The target is an HMA domain-containing protein from Staphylococcus.

Target sequence: METGYVKVTQLTTEVQQQQLSERLLRLIGVVSVDIDMTTQTLALTYDTPANLNTIEKEIYDAGFPVIQSYKGV

Starting nanobody, numbered sequentially along the chain: QVQLVESGGGLVQAGGSLRLSCAASGRPVSLLTMGWYRQAPGKQRELVAAISTDGITDYGDFVKGRFTISRGNAKNTVYLQMNSLSVEDTAVYYCAAHGGLVRNPYIGLEEVYRYWGQGTQVTVSS

This is the structural model for those sequences.
């Protein structure tokens, strides 16, 4: 199980927060999603087949530009 | 973004009952995955109970039907009702929360919880 962080822009409403969280949790391998609206940063836990690259692509496809991402320790 | 405060711990005789409370602030408890963990001296912290946003529950094996986790939305509080207590239940009990969504099979997994209370001591005497 790995942890990842993704910082985005244009994530400004609670509706967007809920829809994005639900969308990402539907990805096979994603275990949890917590979105800090103050920092526009997603904290995720995931296993194979999910990885940070596939998660970032899904966030981008959902309409949120990705500024930065990194794996947690 | 979420703060948790436990209460209700104390000294209780074996066979007795105790109800722990975890008051949350920052978000409604109906939107949180919540859990209770405990740590006895010299032992690793272990799951006692967890409850998902959907009301699905998970319990540690040692619970054996003696404890119940529940949610009180009106008071923004999660409860742990503990019955038939024994000396082995003596520990510090921690409330924990995840601020978003957790896939249900994982609600008992300690590493998904980001918010923790300071703990409340439960001591069971014979």

All structures and outcomes here are computed predictions, plausible but not confirmed by measurement.

What happens when G99R puts an arginine into the binder's CDR3 loop?

Result: Predicted affinity decreases, and the starting design remains the parent. Gly99 only grazes target Asp34, whereas Arg99 lies against target Asp34 and Asp36 and forms salt bridges with them. These attractive contacts do not explain the loss, though confining a long, flexible side chain may cost more than they return.

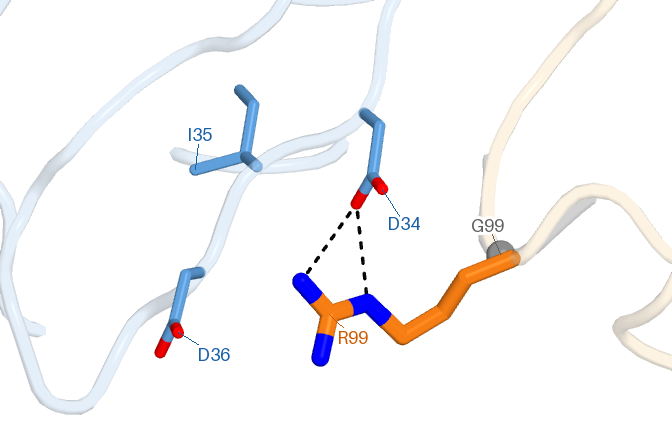
G99R beside target Asp34, Ile35 and Asp36, with the old side chain gray, the new one orange and target residues blue. Only one of the repeated predictions is pictured each time, with dashes for its possible hydrogen bonds; the text follows the consensus of the predictions, so the two can differ.

How does threonine fare at the same position, in G99T?

Result: This mutant is a better predicted binder and becomes the parent. Thr99 hydrogen-bonds to target Asp34, although binder Tyr106 loses contact with target Met1. A short hydroxyl side chain appears well matched to the nearby carboxylate.

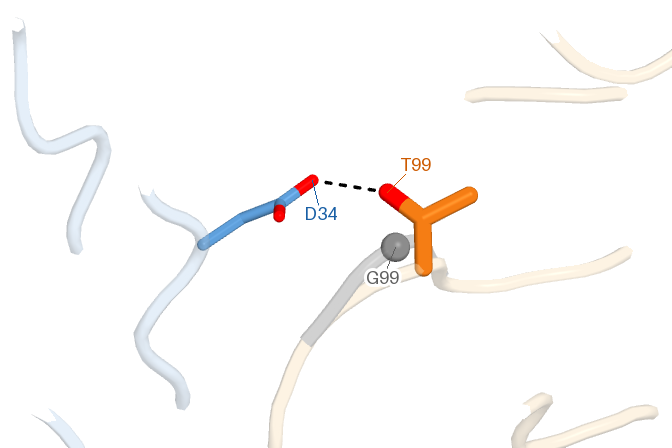
G99T beside target Asp34.

What does R103K, an exchange of one positive residue for another, do in CDR3?

Result: The mutation is computed to be favorable and is kept. Like arginine, Lys103 hydrogen-bonds to the backbone of target Leu25, Leu27 and Val30, and pairs its own backbone with that of target Val31. It still rests against Leu25, but its other packing shifts from Val31 to Val30. The compact ammonium group may fit better among these backbone carbonyls.

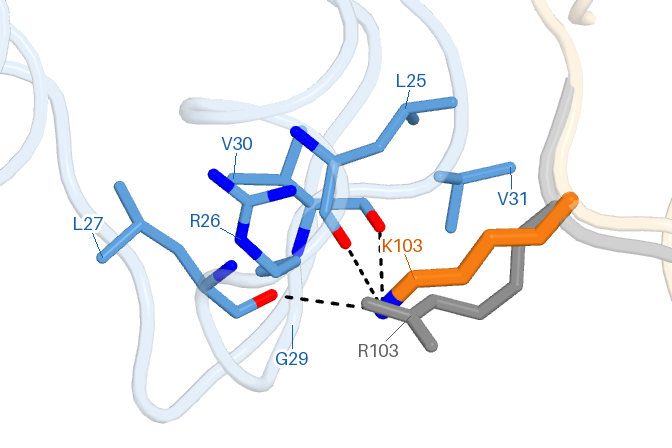
R103K with target Leu25, Leu27, Val30 and Val31.

What follows from changing CDR1 and CDR3 together, in L31S+L109E+E111P?

Result: Predicted affinity increases, and all three mutations pass into the parent. Binder position 31 makes no lasting target contact before or after, while position 109 touches target Met1 as either leucine or glutamate. Pro111 also meets Met1, where Glu111 only brushed target Thr45. Proline may steady the loop, but no single mutation can be credited.

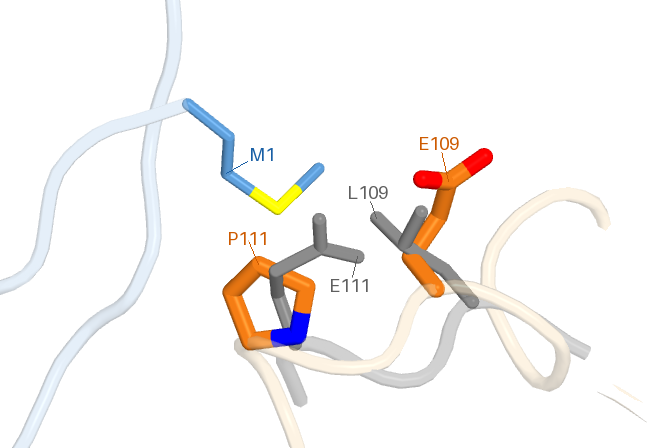
E111P and L109E beside target Met1.

How does CDR3 respond to G100N+L101F+Y115L?

Result: The mutant is predicted to bind far worse, and no reliable complex emerges. In the parent, the Gly100 backbone hydrogen-bonds to target Asp34, which binder Tyr115 just skims. Leu101 sits against target helix residues Ser21, Glu22 and Leu25 and pairs backbones with target Val33. This mutant alone cannot tell us which change does the harm.

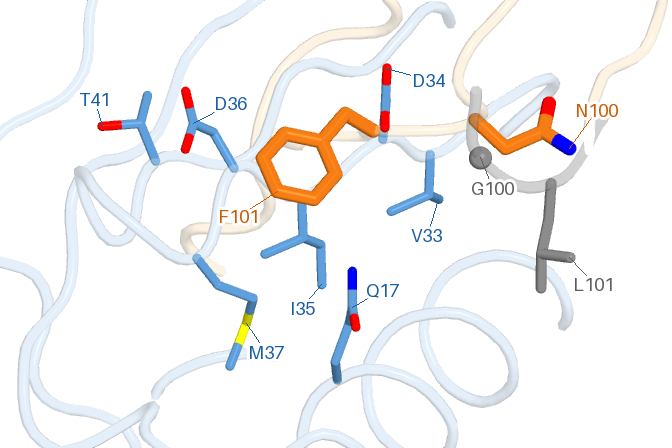
L101F and G100N laid onto the parent's pose, with target residues including Gln17, Val33, Asp34 and Met37.

And what of three neighboring mutations, T99S+G100A+L101Q?

Result: This combination is far inferior by the score and is dropped. It cannot be placed on the target with confidence. The changes could disturb the hydrogen bonds from binder Thr99 and Gly100 to target Asp34, the hydrophobic fit of binder Leu101 against the helix, or both.

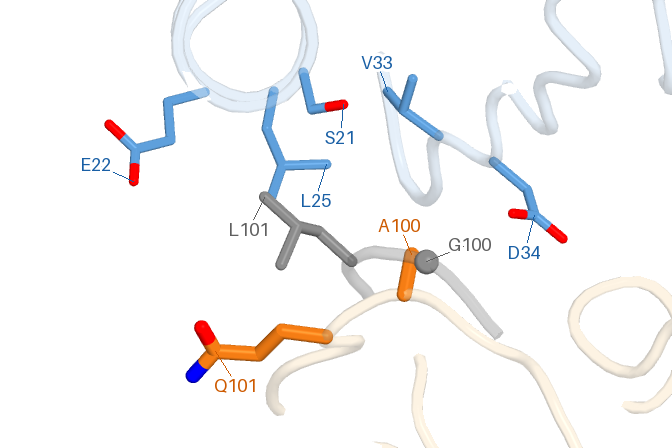
L101Q and G100A laid onto the parent's pose, with target Ser21, Glu22, Leu25, Val33 and Asp34.

What if Y106R replaces an aromatic ring in CDR3 with a positive charge?

Result: Predicted affinity is about unchanged, so the parent keeps Tyr106. Arg106 preserves the packing against target Val31 and adds a salt bridge to target Asp47, while binder Val112 gains contact with target Met1. However, binder Glu109 now lies near Asp47, and repulsion between them may offset the gains.

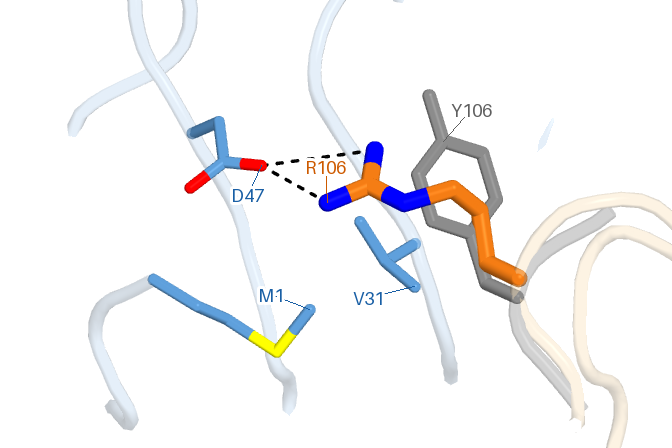
Y106R with target Met1, Val31 and Asp47.

How does a larger hydrophobic residue behave in CDR3, with V102F?

Result: It is computed to be strongly unfavorable, and valine stays. Val102 rests against Ser32 on a target strand, whereas the mutant has no dependable bound arrangement. Both neighboring binder residues pair with the target's backbone, so there may be too little room for a ring.

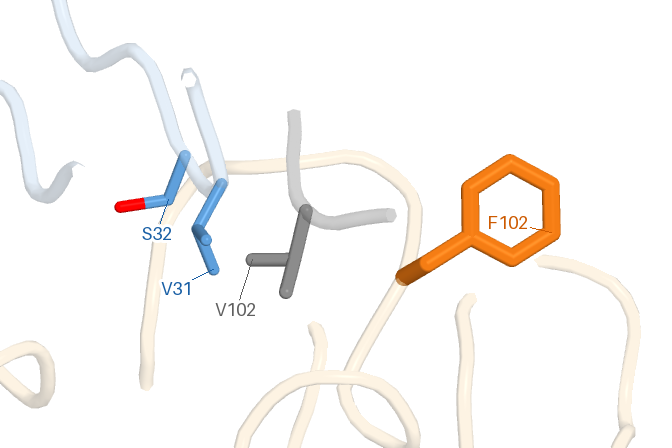
V102F laid onto the parent's pose, beside target Val31 and Ser32.

What is the effect of R114G, near the end of CDR3?

Result: Predicted affinity decreases sharply, and the mutant's position on the target is uncertain. The parent's Arg114 forms a salt bridge with target Asp34 and lies against target Ala43. Glycine can supply neither contact and may also loosen the loop, so arginine is retained.

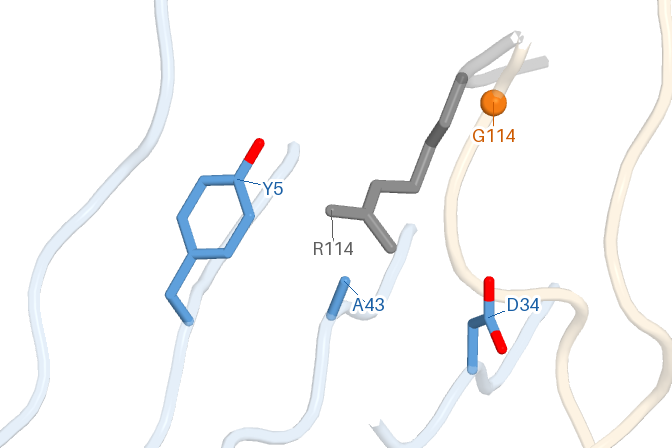
R114G laid onto the parent's pose, with target Tyr5, Asp34 and Ala43.

What happens when Y106F removes the tyrosine's hydroxyl?

Result: The mutant is a much poorer predicted binder and is set aside. Phe106 still touches target Val31, and binder Lys103 now does too. Elsewhere, binder His98 loses its hydrogen bond and packing with target Ser32, and binder Leu101 loses target Glu22. The loop may shift, but the local contacts do not explain why. Since arginine is tolerated, a polar tip may matter here.

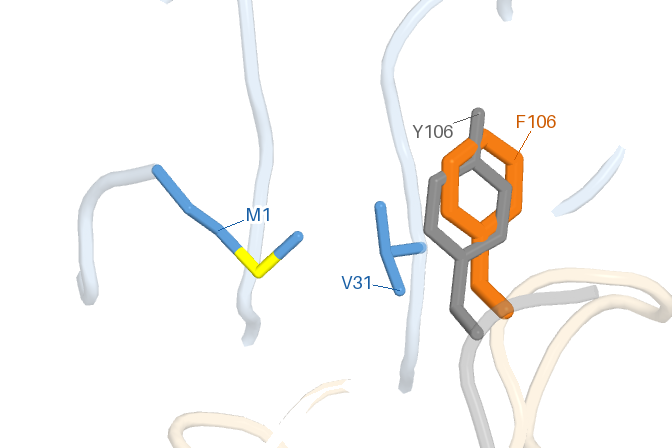
Y106F with target Met1 and Val31.

How does an aromatic side chain compare with lysine, in K103F?

Result: It is far inferior by the score, and Lys103 stays. Phe103 keeps the backbone pairing with target Val31 and leans on that residue, but loses the hydrogen bonds to target Leu25, Leu27 and Val30. Binder His98 also loses its bond to target Ser32, while binder Tyr106 regains target Met1. This site seems to need a donor for its carbonyls, which lysine and arginine both provide.

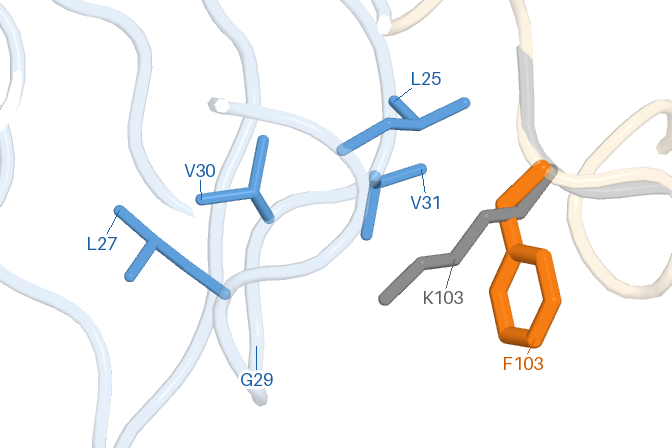
K103F with target Leu25, Leu27, Val30 and Val31.

What does adding a small polar side chain do, in G100S?

Result: This mutant is predicted to bind much worse, with no trustworthy pose, and is discarded. Gly100 reaches target Asp34 through its backbone. Even serine may crowd that close approach or resist a bend that glycine adopts easily.

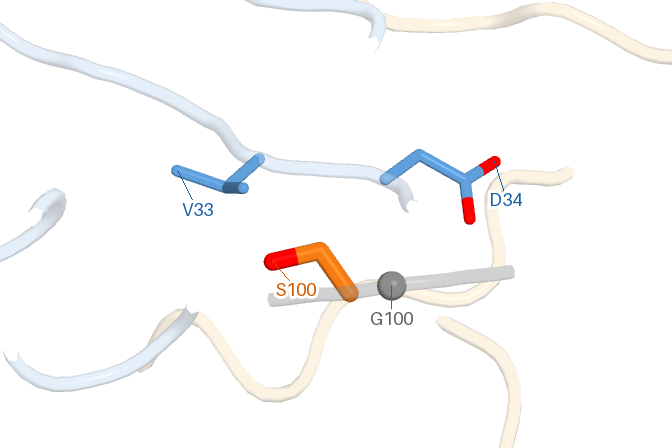
G100S laid onto the parent's pose, beside target Val33 and Asp34.

How does L101M fare against the target helix?

Result: The mutant is about level with the parent by the score, so Leu101 remains. Met101 keeps the contacts with target Ser21, Glu22 and Leu25 and the backbone bond to target Val33. It also reaches target Gln18, without evident benefit. Either hydrophobic side chain seems to cover this surface adequately.

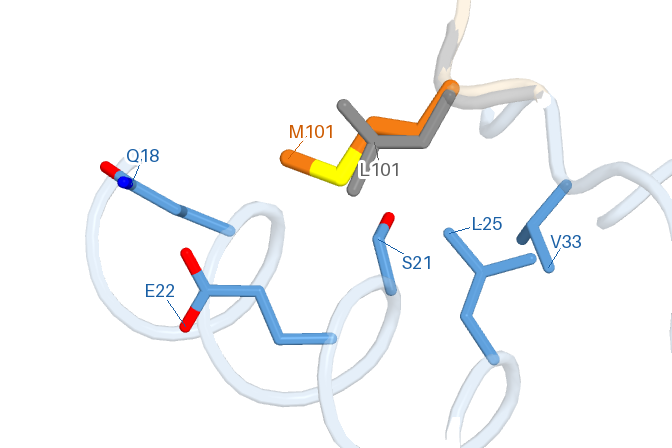
L101M with target Gln18, Ser21, Glu22, Leu25 and Val33.

What does G100N do on its own?

Result: It is computed to be highly unfavorable and is not kept. As with serine, no credible complex forms, suggesting that the backbone contact with target Asp34 depends on glycine. This mutation could by itself account for the loss in G100N+L101F+Y115L, leaving the effects of the other two unknown.

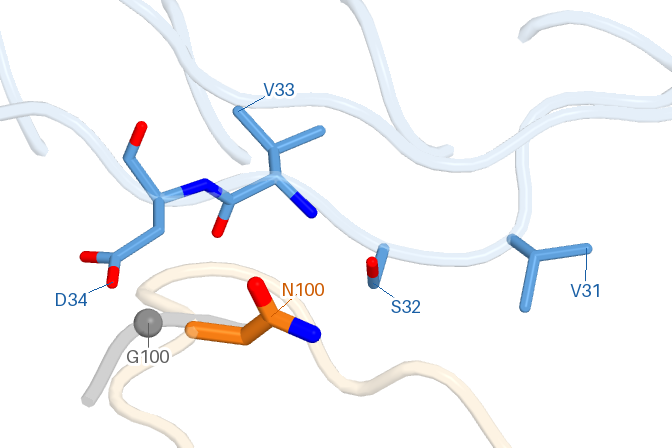
G100N laid onto the parent's pose, along target Val31, Ser32, Val33 and Asp34.

What comes of L32I+T99G+E109L, which pairs a CDR1 change with two reversions?

Result: Predicted affinity decreases greatly, and the parent stands. Binder position 32 has no stable target contact either way, and Leu109 touches target Met1 as glutamate does. Gly99 gives up the hydrogen bond to target Asp34, and binder Val112 leaves target Ser32. The earlier G99T result makes the lost bond a likely contributor, though its share cannot be separated.

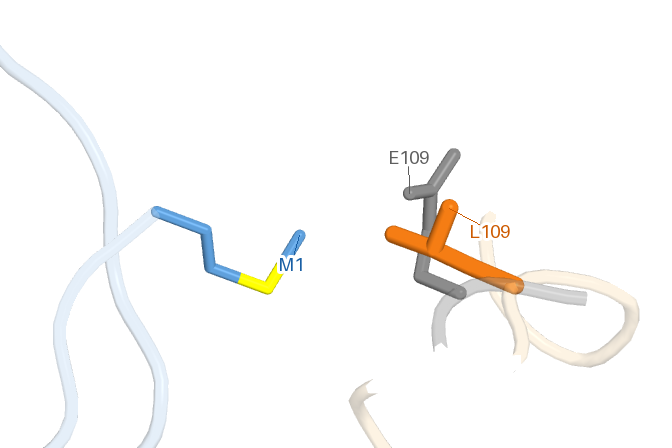
E109L beside target Met1.

What if T99V keeps threonine's shape but trades its hydroxyl for a methyl?

Result: The mutant is a far poorer predicted binder, so Thr99 stays. Val99 only grazes target Val33 and Asp34, with no hydrogen bond. Binder His98 loses its bond to target Ser32, and new packing by binder Tyr106 on target Met1 and binder Arg114 on Asp34 does not compensate. This points to the hydroxyl as threonine's useful feature.

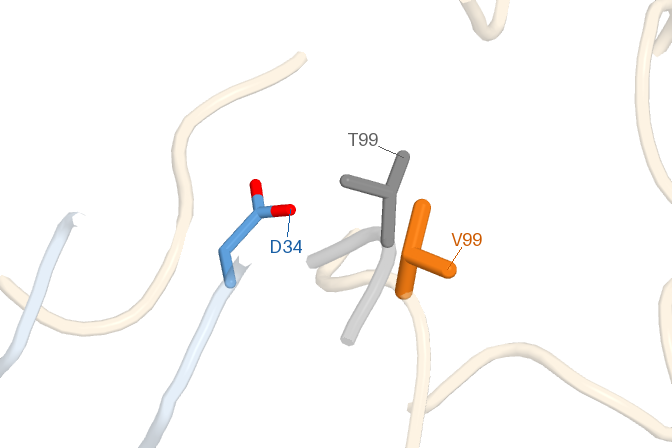
T99V beside target Asp34.

The best design overall carries L31S+G99T+R103K+L109E+E111P and is predicted to bind far better than the starting nanobody, with a confidently modelled interface.

Final sequence: QVQLVESGGGLVQAGGSLRLSCAASGRPVSSLTMGWYRQAPGKQRELVAAISTDGITDYGDFVKGRFTISRGNAKNTVYLQMNSLSVEDTAVYYCAAHTGLVKNPYIGEEPVYRYWGQGTQVTVSS

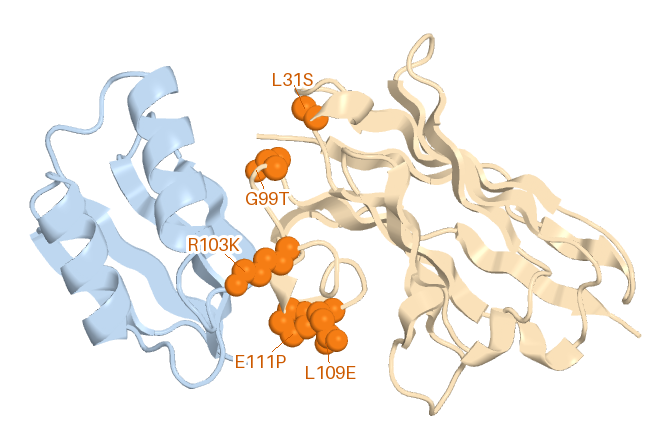
The final complex, with the target pale blue, the binder pale orange and side chains that differ from the start as orange spheres.

What, then, does this target want from a binder? The predictions favor a CDR3 running along the target strand from Val31 to Asp34, paired to it through the backbones of binder positions 101 and 103. Around target Asp34, they favor threonine's hydroxyl at binder position 99, glycine at 100 and arginine at 114. Binder His98, Val102 and Val112 cover target Ser32.

Leucine or methionine at binder position 101 suits the target helix, and a positive donor at 103, preferably lysine, suits the adjoining backbone carbonyls. Tyrosine or arginine serves at 106 against target Val31, while binder Glu109 and Pro111, introduced together, meet target Met1.

The predictions disfavor a side chain at 100, phenylalanine at 102, 103 or 106, valine or arginine at 99, and glycine at 114. Added salt bridges or packing do not by themselves raise predicted affinity, and preserving the loop's close fit and hydrogen bonds appears to matter more.